Scientist: The target is the KH type-2 domain of small ribosomal subunit protein uS3 from Mycoplasma capricolum, with this sequence: IRTALFKLLKDAAVSKIDIERTTKDLTLFIKTARPAIVLGQEGKNIEKIVLAVRKTVKNKKLIVNVRVIE
The starting antibody Fv, heavy chain then light chain: VH: QVQLQQSGAEVKKPGSSVKVSCKASGGDFSDNAMSWVRQAPGQGLEWMGGIVPLNDTANYAQKFQGRVTITADESTSTAYMELSSLRSEDTAVYYCAQEKTSINALAYWGKGTLVTVSS VL: SYVLTQPPSASGTPGQRVAISCSGSNSNSRRINIHWYQQLPGAAPKLLIYSYSMRPSGVPDRFSGSNSGTSASLAISRLQSEDEADYYCAANPGPPTGNVFGGGTKVTVL

Predicted starting complex, target first:
């Protein structure tokens, strides 16, 4: 998961990705100097991140929470 | 743009239940949580709970656990909040609000549904 | 449990700058973004600022947000009469807590 996300976000100055898991969801904490770039216009880049995580873990119904932290 | 249409005002007796609906148009209903937030007269905002329609996962504020049921119907893009064992202090405006998963914030709000509980 | 604390009121005259603080409780608040909602009299709340400082489309640039450690601040520059409203900070620590609102700040334009 981290490897795929760092690849996807290589131009967004991401310094750290923490992952917390429960039985029902997965929460990503993405630390970046450029939160607007990670978010994208109206959060559209986050949608790409969610899709990439669901694909990597092979679960289309996984709830993925994304927290972008400066 | 997402628009949220809520059902009309209700007057209820103590001990009864109320079920408020919230129909979403536009946007992605399945992927974004629908939250319910109430506001008693002259008071602040109070989160009651929410549901993610994608996998029917509901979460409730501890204060309302056991009295509130939140459901979603993907075929109609409609969420529902049912509050049971009503008391006079449940008199409030009940809002639905869509939490955009990408920002974890309540991006779109319904206009509210006044529920009055009077004996 | 997670609590957001904000002053109950703030005031200013037209043209002034008003700032509203929001303090988060407890140890995990560095991983929790704070948002701001405006509620005009008689209206539903509206998202004003998300993730401390991001402004949605249609929100005037005289509204700005910032953070300092685990606290947030909303600033209204060039205060106008239509800014008279209640302002709520909020966060979502995630399950089991869910969404949390501050107590609200009533801004009065004198």
């Amino acid at each position: 998961i981290r490897t795929a996300l760092f690849k996807l976000l290589k131009d967004a100055a991401v310094s750290k990705i923490d992952i917390e898991r429960t039985t029902k969801d997965l929460t990503l904490f993405i630390k970046t100097a450029r939160p607007a770039i990670v978010l994208g216009q109206e959060g559209k880049n986050i949608e790409k991140i969610v899709l990439a995580v669901r694909k990597t873990v092979k679960n289309k119904k996984l709830i993925v929470n994304v927290r972008v932290i400066e | 743009q997402v628009q949220l249409q809520q059902s009309g005002a209700e007057v209820k007796k103590p001990g009864s239940s109320v079920k408020v609906s919230c129909k979403a148009s536009g946007g992605d209903f399945s992927d974004n949580a629908m939250s319910w937030v109430r506001q008693a007269p002259g008071q602040g905002l109070e989160w009651m709970g929410g549901i993610v329609p994608l996998n029917d996962t509901a979460n409730y504020a501890q204060k309302f656990q056991g009295r509130v049921t939140i459901t979603a119907d993907e075929s109609t893009s409609t969420a529902y909040m049912e509050l049971s064992s009503l008391r006079s202090e449940d008199t409030a405006v009940y809002y639905c609000a869509q939490e955009k998963t990408s920002i974890n914030a309540l991006a779109y709000w319904g206009k509210g549904t006044l529920v009055t509980v009077s004996s | 449990s997670y609590v957001l604390t904000q002053p109950p009121s703030a005031s200013g005259t037209p043209g002034q700058r008003v700032a509203i603080s929001c303090s988060g409780s407890n140890s995990n608040s560095r991983r929790i973004n704070i948002h701001w909602y405006q509620q005009l009299p008689g209206a539903a709340p509206k998202l004003l600022i998300y993730s401390y400082s991001m402004r949605p489309s249609g929100v005037p640039d005289r509204f700005s947000g910032s953070n300092s450690g685990t606290s947030a601040s909303l600033a209204i520059s060039r205060l106008q009469s239509e800014d008279e409203a209640d302002y709520y900070c909020a966060a979502n620590p995630g399950p089991p807590t869910g969404n949390v609102f501050g107590g609200g700040t009533k801004v009065t334009v004198l």
Nothing here has been measured: how well each design binds, like its structure, is a computational estimate based on the predicted interface. Step 1 is heavy-chain D31N, in CDR-H1. What does Asp31 touch, and how does the mutation fare?

Colleague: Counting residues sequentially along each chain, Asp31 sits in the first heavy-chain loop, but the starting design has no settled predicted placement, so its contacts are unknown. The mutation ranks better and becomes the baseline. In the new model, Asn31 hydrogen-bonds to the target's Arg54. That doesn't explain the gain, since a negative Asp should also suit a positive Arg.

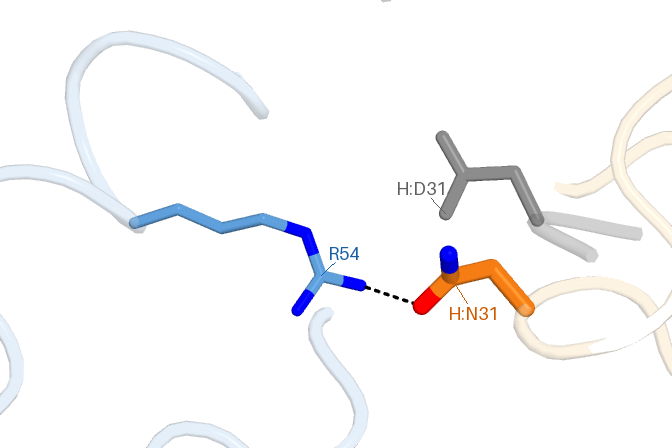
Heavy-chain D31N beside target Arg54, with the old side chain in gray, the new one in orange and the target in blue. These views use one predicted model apiece and draw its polar contacts as dashes; only those that persist from model to model count as bonds in the text.

Scientist: Step 2 is heavy-chain T101Q, in CDR-H3. What is Thr101 doing before the change?

Colleague: Very little: it grazes target Val64, Asn65 and Val66. With Gln there, the design shows a predicted gain and is the new baseline. Gln101 lies against Val50, and its side chain hydrogen-bonds to the backbone of Val64. Heavy-chain Leu54 also gains contact with Ile63. Probably the longer, polar side chain reaches what Thr can't.

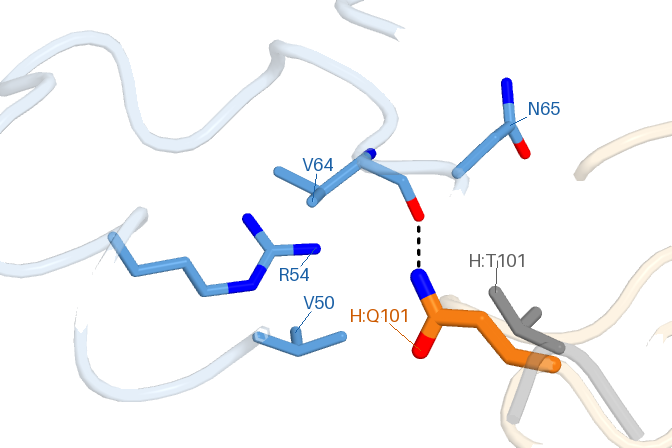
Heavy-chain T101Q with target residues Val50, Arg54, Val64 and Asn65.

Scientist: Step 3 moves to CDR-L1 with light-chain R31K. Both residues are positively charged, so does the swap matter?

Colleague: Arg31 has a lot to lose. It forms salt bridges with target Asp18 and Glu20 and rests on Phe29 and Ile69. The mutation ranks worse, so the baseline stays. Lys31 only skims Ile69 and Glu70. Neighboring light-chain Arg30 picks up Glu20 and Phe29, but no salt bridge to Asp18 appears, and heavy-chain Gln101 loses Val50. Lys keeps the charge, but its smaller charged group probably can't cover as much of this patch.

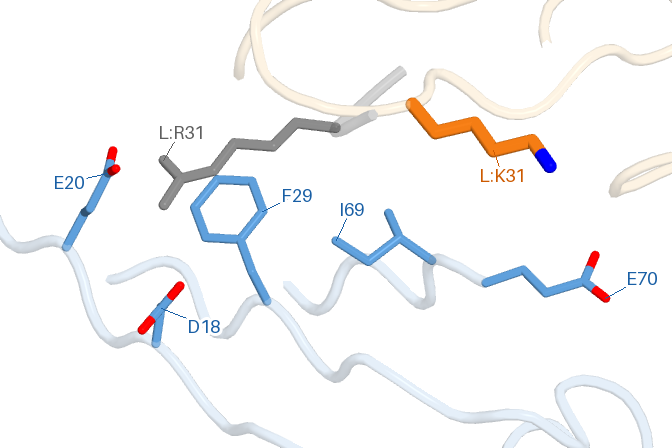
Light-chain R31K with target residues Asp18, Glu20, Phe29, Ile69 and Glu70.

Scientist: Step 4 combines heavy-chain N31T and L54F with light-chain Y50R and M54L. What do the old residues hold?

Colleague: Heavy-chain Asn31 bonds to Arg54, and Leu54, in CDR-H2, packs against Lys61 and Ile63. Light-chain Tyr50, a framework residue beside CDR-L2, lightly meets Leu39, Gly40, Glu42 and Gly43, while Met54 covers Ala36 and Leu39. Together the four mutations rank far worse, and the baseline is unchanged. The predicted complex no longer settles into one arrangement, so there are no new contacts to read, and the blame can't be divided.

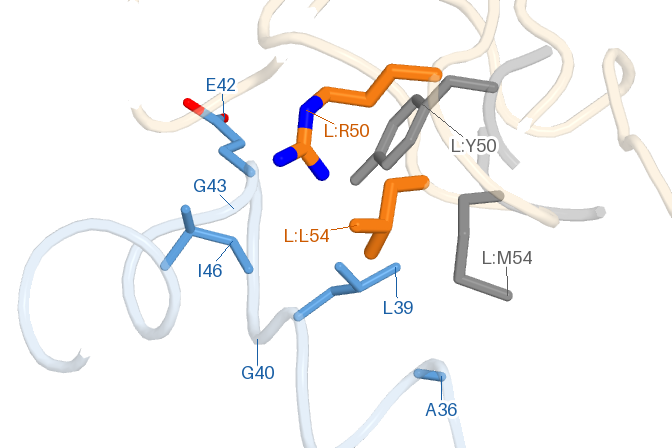
Light-chain M54L and Y50R with target residues Ala36, Leu39, Gly40, Glu42, Gly43 and Ile46.

Scientist: Step 5 is a single mutation, light-chain N33V in CDR-L1. What does Asn33 contribute?

Colleague: Its side chain hydrogen-bonds to the backbone of target Val68. Replacing it brings a predicted loss, and the baseline holds. Val33 packs on Pro35 and Val68 instead, but can't make that side-chain bond, which may be part of the cost. Light-chain Arg31 also loses Asp18, Glu20 and Phe29, with Arg30 taking over only the last two.

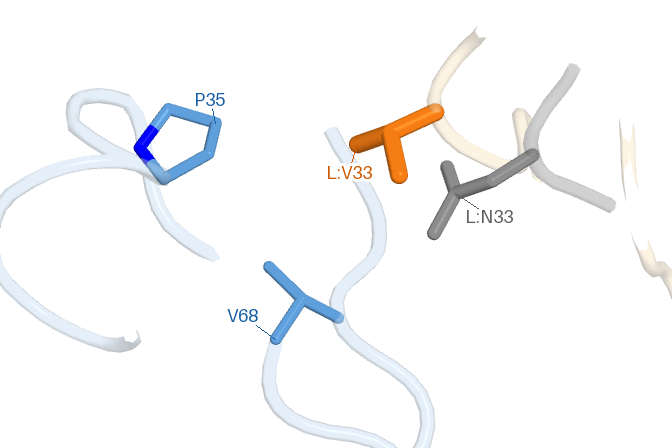
Light-chain N33V with target residues Pro35 and Val68.

Scientist: Step 6 has heavy-chain L54F, T57I and N104S plus light-chain Y50D. What is at stake?

Colleague: Leu54 has its contacts with Lys61 and Ile63, Thr57 sits against Lys24, and Asn104, in CDR-H3, just reaches Val66 and Arg67. Tyr50 is still at the edge of the Leu39 to Gly43 stretch. The set ranks far worse than the baseline, which is kept. Again no dependable placement emerges, so the contacts can't say which mutation does the damage.

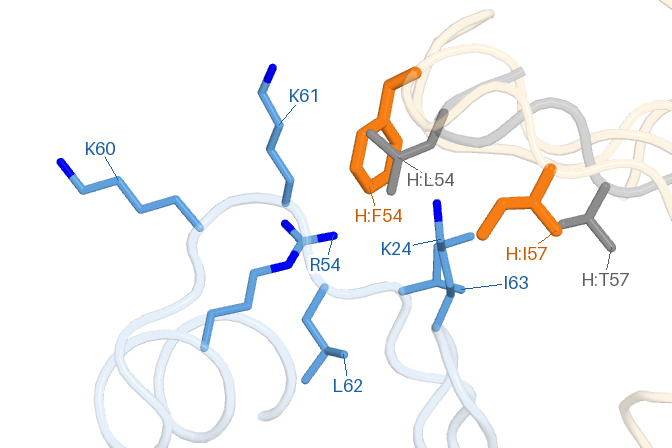
Heavy-chain L54F and T57I with target residues Lys24, Arg54, Lys60, Lys61, Leu62 and Ile63.

Scientist: Step 7 tries heavy-chain L54N and N55Q with light-chain S51K and N92Y. What do those positions do in the baseline?

Colleague: Leu54 is as before. Next to it, Asn55 uses its side chain to bond to the backbone of Lys24 and Lys61, and also packs on Ile63. Light-chain Ser51 brushes Leu39, and the backbone of Asn92, in CDR-L3, bonds to Arg67. The outcome is a large predicted loss, and the baseline remains. The model gives no clear pose, so the four effects stay tangled.

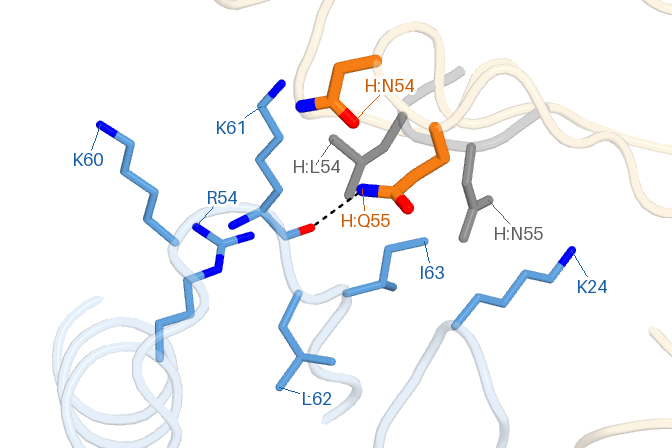
Heavy-chain N55Q and L54N with target residues Lys24, Arg54, Lys60, Lys61, Leu62 and Ile63.

Scientist: Step 8 is heavy-chain S102R alone, in CDR-H3. The target has Glu47 nearby. Does Arg102 use it?

Colleague: Ser102 starts out nestled against Gly43 and Ile46. Arg102 keeps both and does add a salt bridge with Glu47, yet the design ranks far worse and the baseline stands. Around it, heavy-chain Lys100 loses its bond to the backbone of Glu42, and Asn55 shifts from Ile63 to Lys24. A likely reading is that so large a side chain disturbs its neighbors by more than the new charge pair repays.

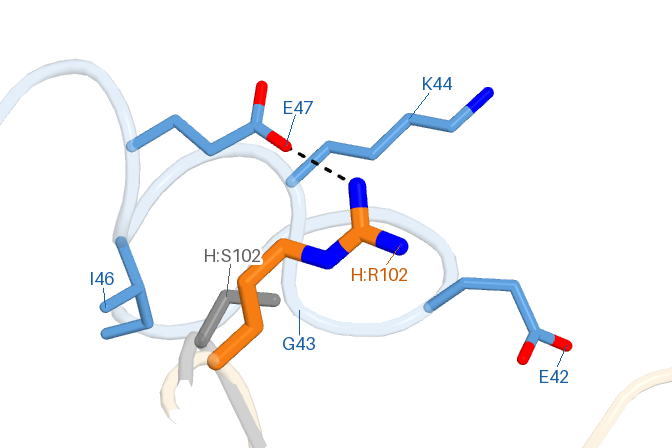
Heavy-chain S102R with target residues Glu42, Gly43, Lys44, Ile46 and Glu47.

Scientist: Step 9 puts together heavy-chain T57S and N104D with light-chain R30D and N33L. What changes hands?

Colleague: Before, Thr57 packs on Lys24, Asn104 lightly touches Val66 and Arg67, Arg30 grazes Ile69, and Asn33 bonds to the backbone of Val68. The combination ranks far worse, leaving the baseline in place. Asp104 gains a salt bridge with Arg67, as opposite charges allow. Against that, Ser57 and Leu33 make only faint contact, Asp30 skims Lys31 and Ile69, and light-chain Asn92 loses its backbone bond to Arg67. Which mutation matters most is open.

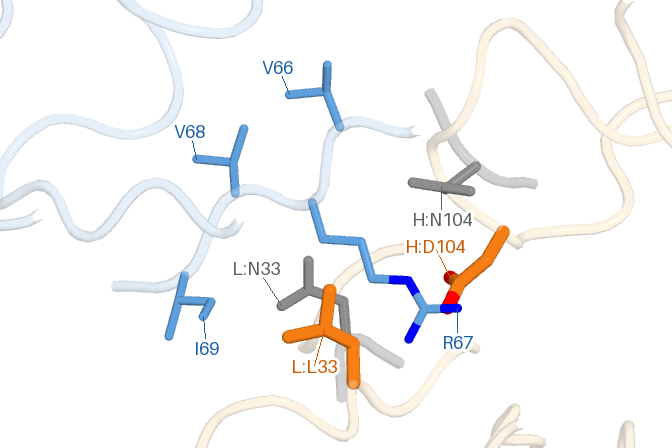
Light-chain N33L and heavy-chain N104D with target residues Val66, Arg67, Val68 and Ile69.

Scientist: Step 10 isolates light-chain Y50R. Tyr50 makes only light contact, so how much can it matter?

Colleague: Those light contacts are with Leu39, Gly40, Glu42 and Gly43. Even so, Arg50 brings a large predicted loss, and the baseline is retained. Arg50 packs on Leu39, and light-chain Tyr52 gains Pro35 and Glu70. But Met54 loses Ala36, the backbone of Ser57 loses its bond to Glu42, and heavy-chain Lys100 loses Glu42 too. Trading an aromatic ring for a long charged chain seems to unsettle this whole edge.

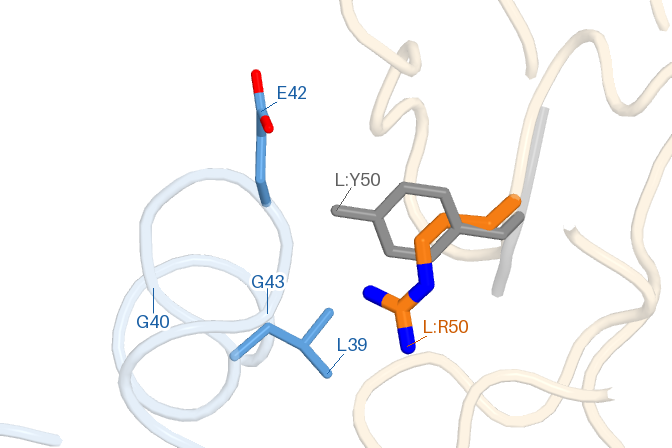
Light-chain Y50R with target residues Leu39, Gly40, Glu42 and Gly43.

Scientist: Step 11 isolates heavy-chain L54F. Both side chains are greasy, so is Phe54 a fair substitute?

Colleague: Leu54 packs on Lys61 and Ile63. On its own, Phe54 ranks far worse, and the baseline carries on. No reliable placement is left to inspect. Since both residues are hydrophobic, the bulk of the ring is the likelier problem.

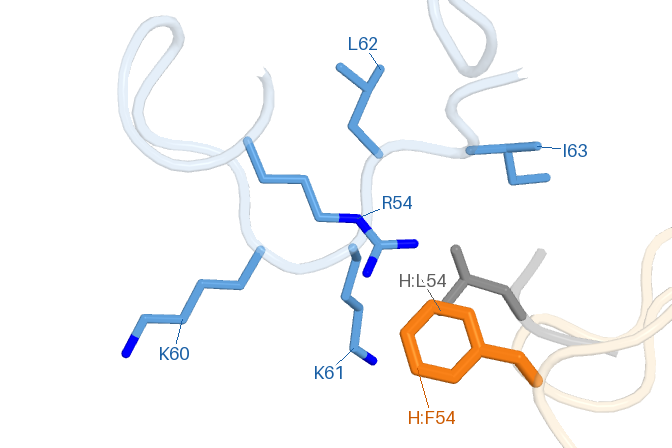
Heavy-chain L54F with target residues Arg54, Lys60, Lys61, Leu62 and Ile63.

Scientist: Step 12 joins heavy-chain N55T and S102P with light-chain P56F and N92L. What are they replacing?

Colleague: Asn55 has its bonds to the backbone of Lys24 and Lys61 and its packing on Ile63, and Ser102 has Gly43 and Ile46. Light-chain Pro56 barely meets Glu42, and Asn92 bonds to Arg67 through its backbone. The four together rank far worse, so nothing is carried forward. The predicted pose dissolves, and no single mutation can be held responsible.

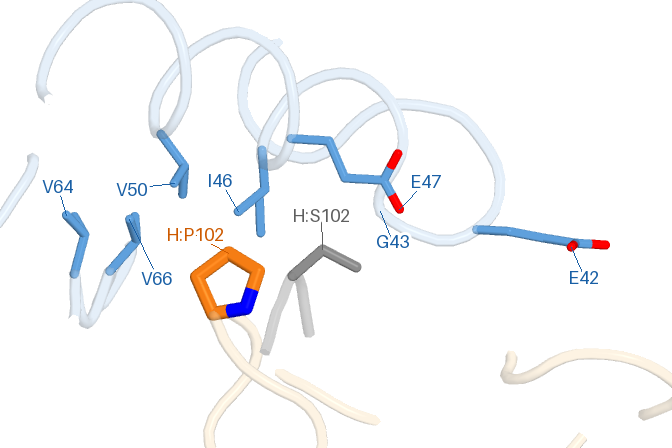
Heavy-chain S102P with target residues Glu42, Gly43, Ile46, Glu47, Val50, Val64 and Val66.

Scientist: Step 13 stays on the light chain: R30D, N33L, P95Y and P96N. What do those residues touch?

Colleague: Arg30 grazes Ile69, Asn33 bonds to the backbone of Val68, and Pro95 and Pro96, in CDR-L3, have no steady target contact. This set ranks better and becomes the baseline. Tyr95 now packs on Ile63 and Asn65, Leu33 on Arg67, while Asp30 still only grazes Ile69 and Asn96 touches nothing steadily. Heavy-chain Asn104 gains bonds to Asn65 and the backbone of Val66, and the side chain of light-chain Asn92 now reaches Arg67, though Gln101 loses Val50. The large aromatic Tyr95 may well help, but no mutation here is tested alone.

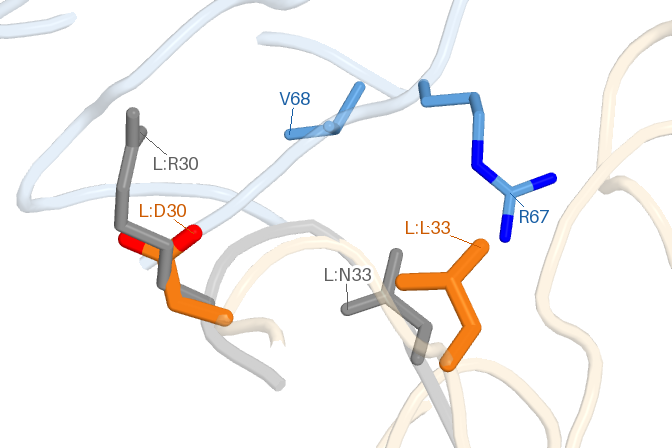
Light-chain N33L and R30D with target residues Arg67 and Val68.

Scientist: Step 14 is light-chain N92Q, which keeps the same amide group. Does the extra length matter?

Colleague: Asn92 bonds to Arg67 through both backbone and side chain. Gln92 keeps both bonds, yet ranks worse, and the baseline stays put. The losses are next door: heavy-chain Asn104 drops Asn65, and light-chain Tyr95 drops Ile63. The longer side chain perhaps pushes those neighbors out of place.

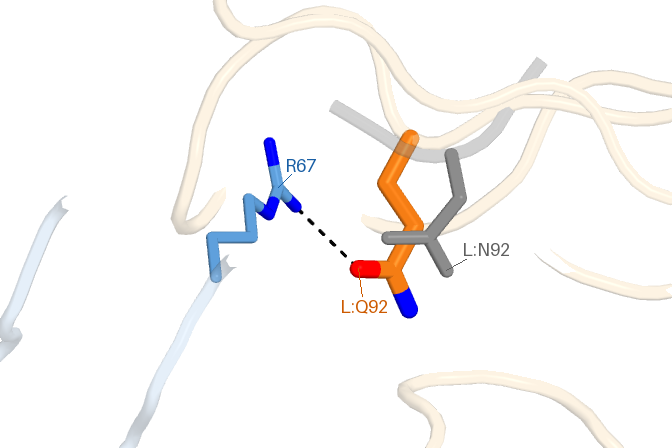
Light-chain N92Q with target residue Arg67.

Scientist: Step 15 has heavy-chain N104T with light-chain R31Y, L33D and P93D. What does the baseline have there?

Colleague: Asn104 bonds to Asn65 and the backbone of Val66. Arg31 holds Asp18 and Glu20, packs on Phe29 and Ile69, and bonds to Arg67 through its backbone. Leu33 packs on Arg67, which Pro93 just touches. The result is a large predicted loss, and the baseline is not replaced. No firm pose survives. Tyr31 lacks the positive charge for Asp18 and Glu20, a plausible part of the cost, but the mutations aren't separated.

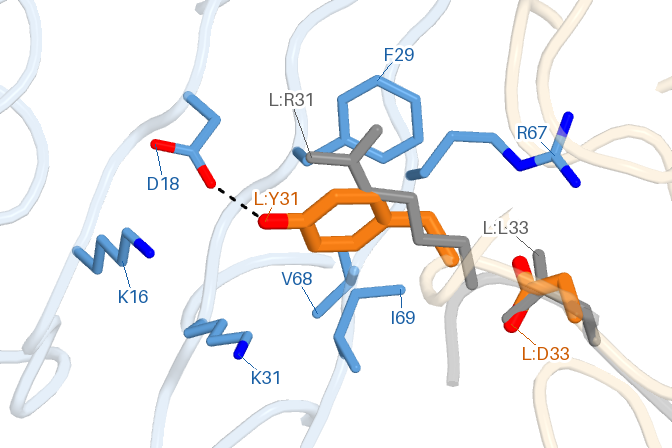
Light-chain R31Y and L33D with target residues Lys16, Asp18, Phe29, Lys31, Arg67, Val68 and Ile69.

Scientist: Which design is left standing, and what does it say about this target?

Colleague: The design from step 13 is the overall best. It ranks far better than the start, though its predicted interface is only moderately certain. It carries heavy-chain D31N and T101Q and light-chain R30D, N33L, P95Y and P96N: VH: QVQLQQSGAEVKKPGSSVKVSCKASGGDFSNNAMSWVRQAPGQGLEWMGGIVPLNDTANYAQKFQGRVTITADESTSTAYMELSSLRSEDTAVYYCAQEKQSINALAYWGKGTLVTVSS VL: SYVLTQPPSASGTPGQRVAISCSGSNSNSDRILIHWYQQLPGAAPKLLIYSYSMRPSGVPDRFSGSNSGTSASLAISRLQSEDEADYYCAANPGYNTGNVFGGGTKVTVL

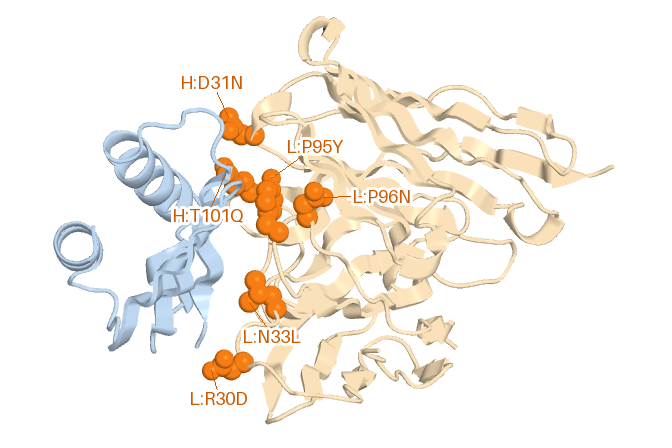
The whole final complex, with the target in pale blue, the binder in pale orange and the side chains that differ from the start as orange spheres.

Scientist: So what does this target want from a binder?

Colleague: The predictions favor an Arg at light-chain 31, facing Asp18 and Glu20; Lys alone loses ground. Against Lys61 and Ile63, they favor a Leu at heavy-chain 54, not Phe. Heavy-chain 102 favors something small like Ser beside Gly43 and Ile46, since Arg costs heavily even with a new salt bridge. Light-chain 50 favors Tyr over Arg.

Along the strand from Ile63 to Arg67, polar side chains of moderate size do well: Gln at heavy-chain 101, and Asn at light-chain 92, where even Gln ranks worse. Asn at heavy-chain 55 and 104 also fits, but its replacements are only tried in groups. Tyr at light-chain 95 looks promising, with the same doubt. Light-chain 33 depends on its surroundings: Val alone loses to Asn, while Leu appears in one set that ranks far worse and one that ranks better.

What to avoid is bulk or charge added where the fit is already close. A new contact is no guarantee of a better rank if the neighbors lose theirs.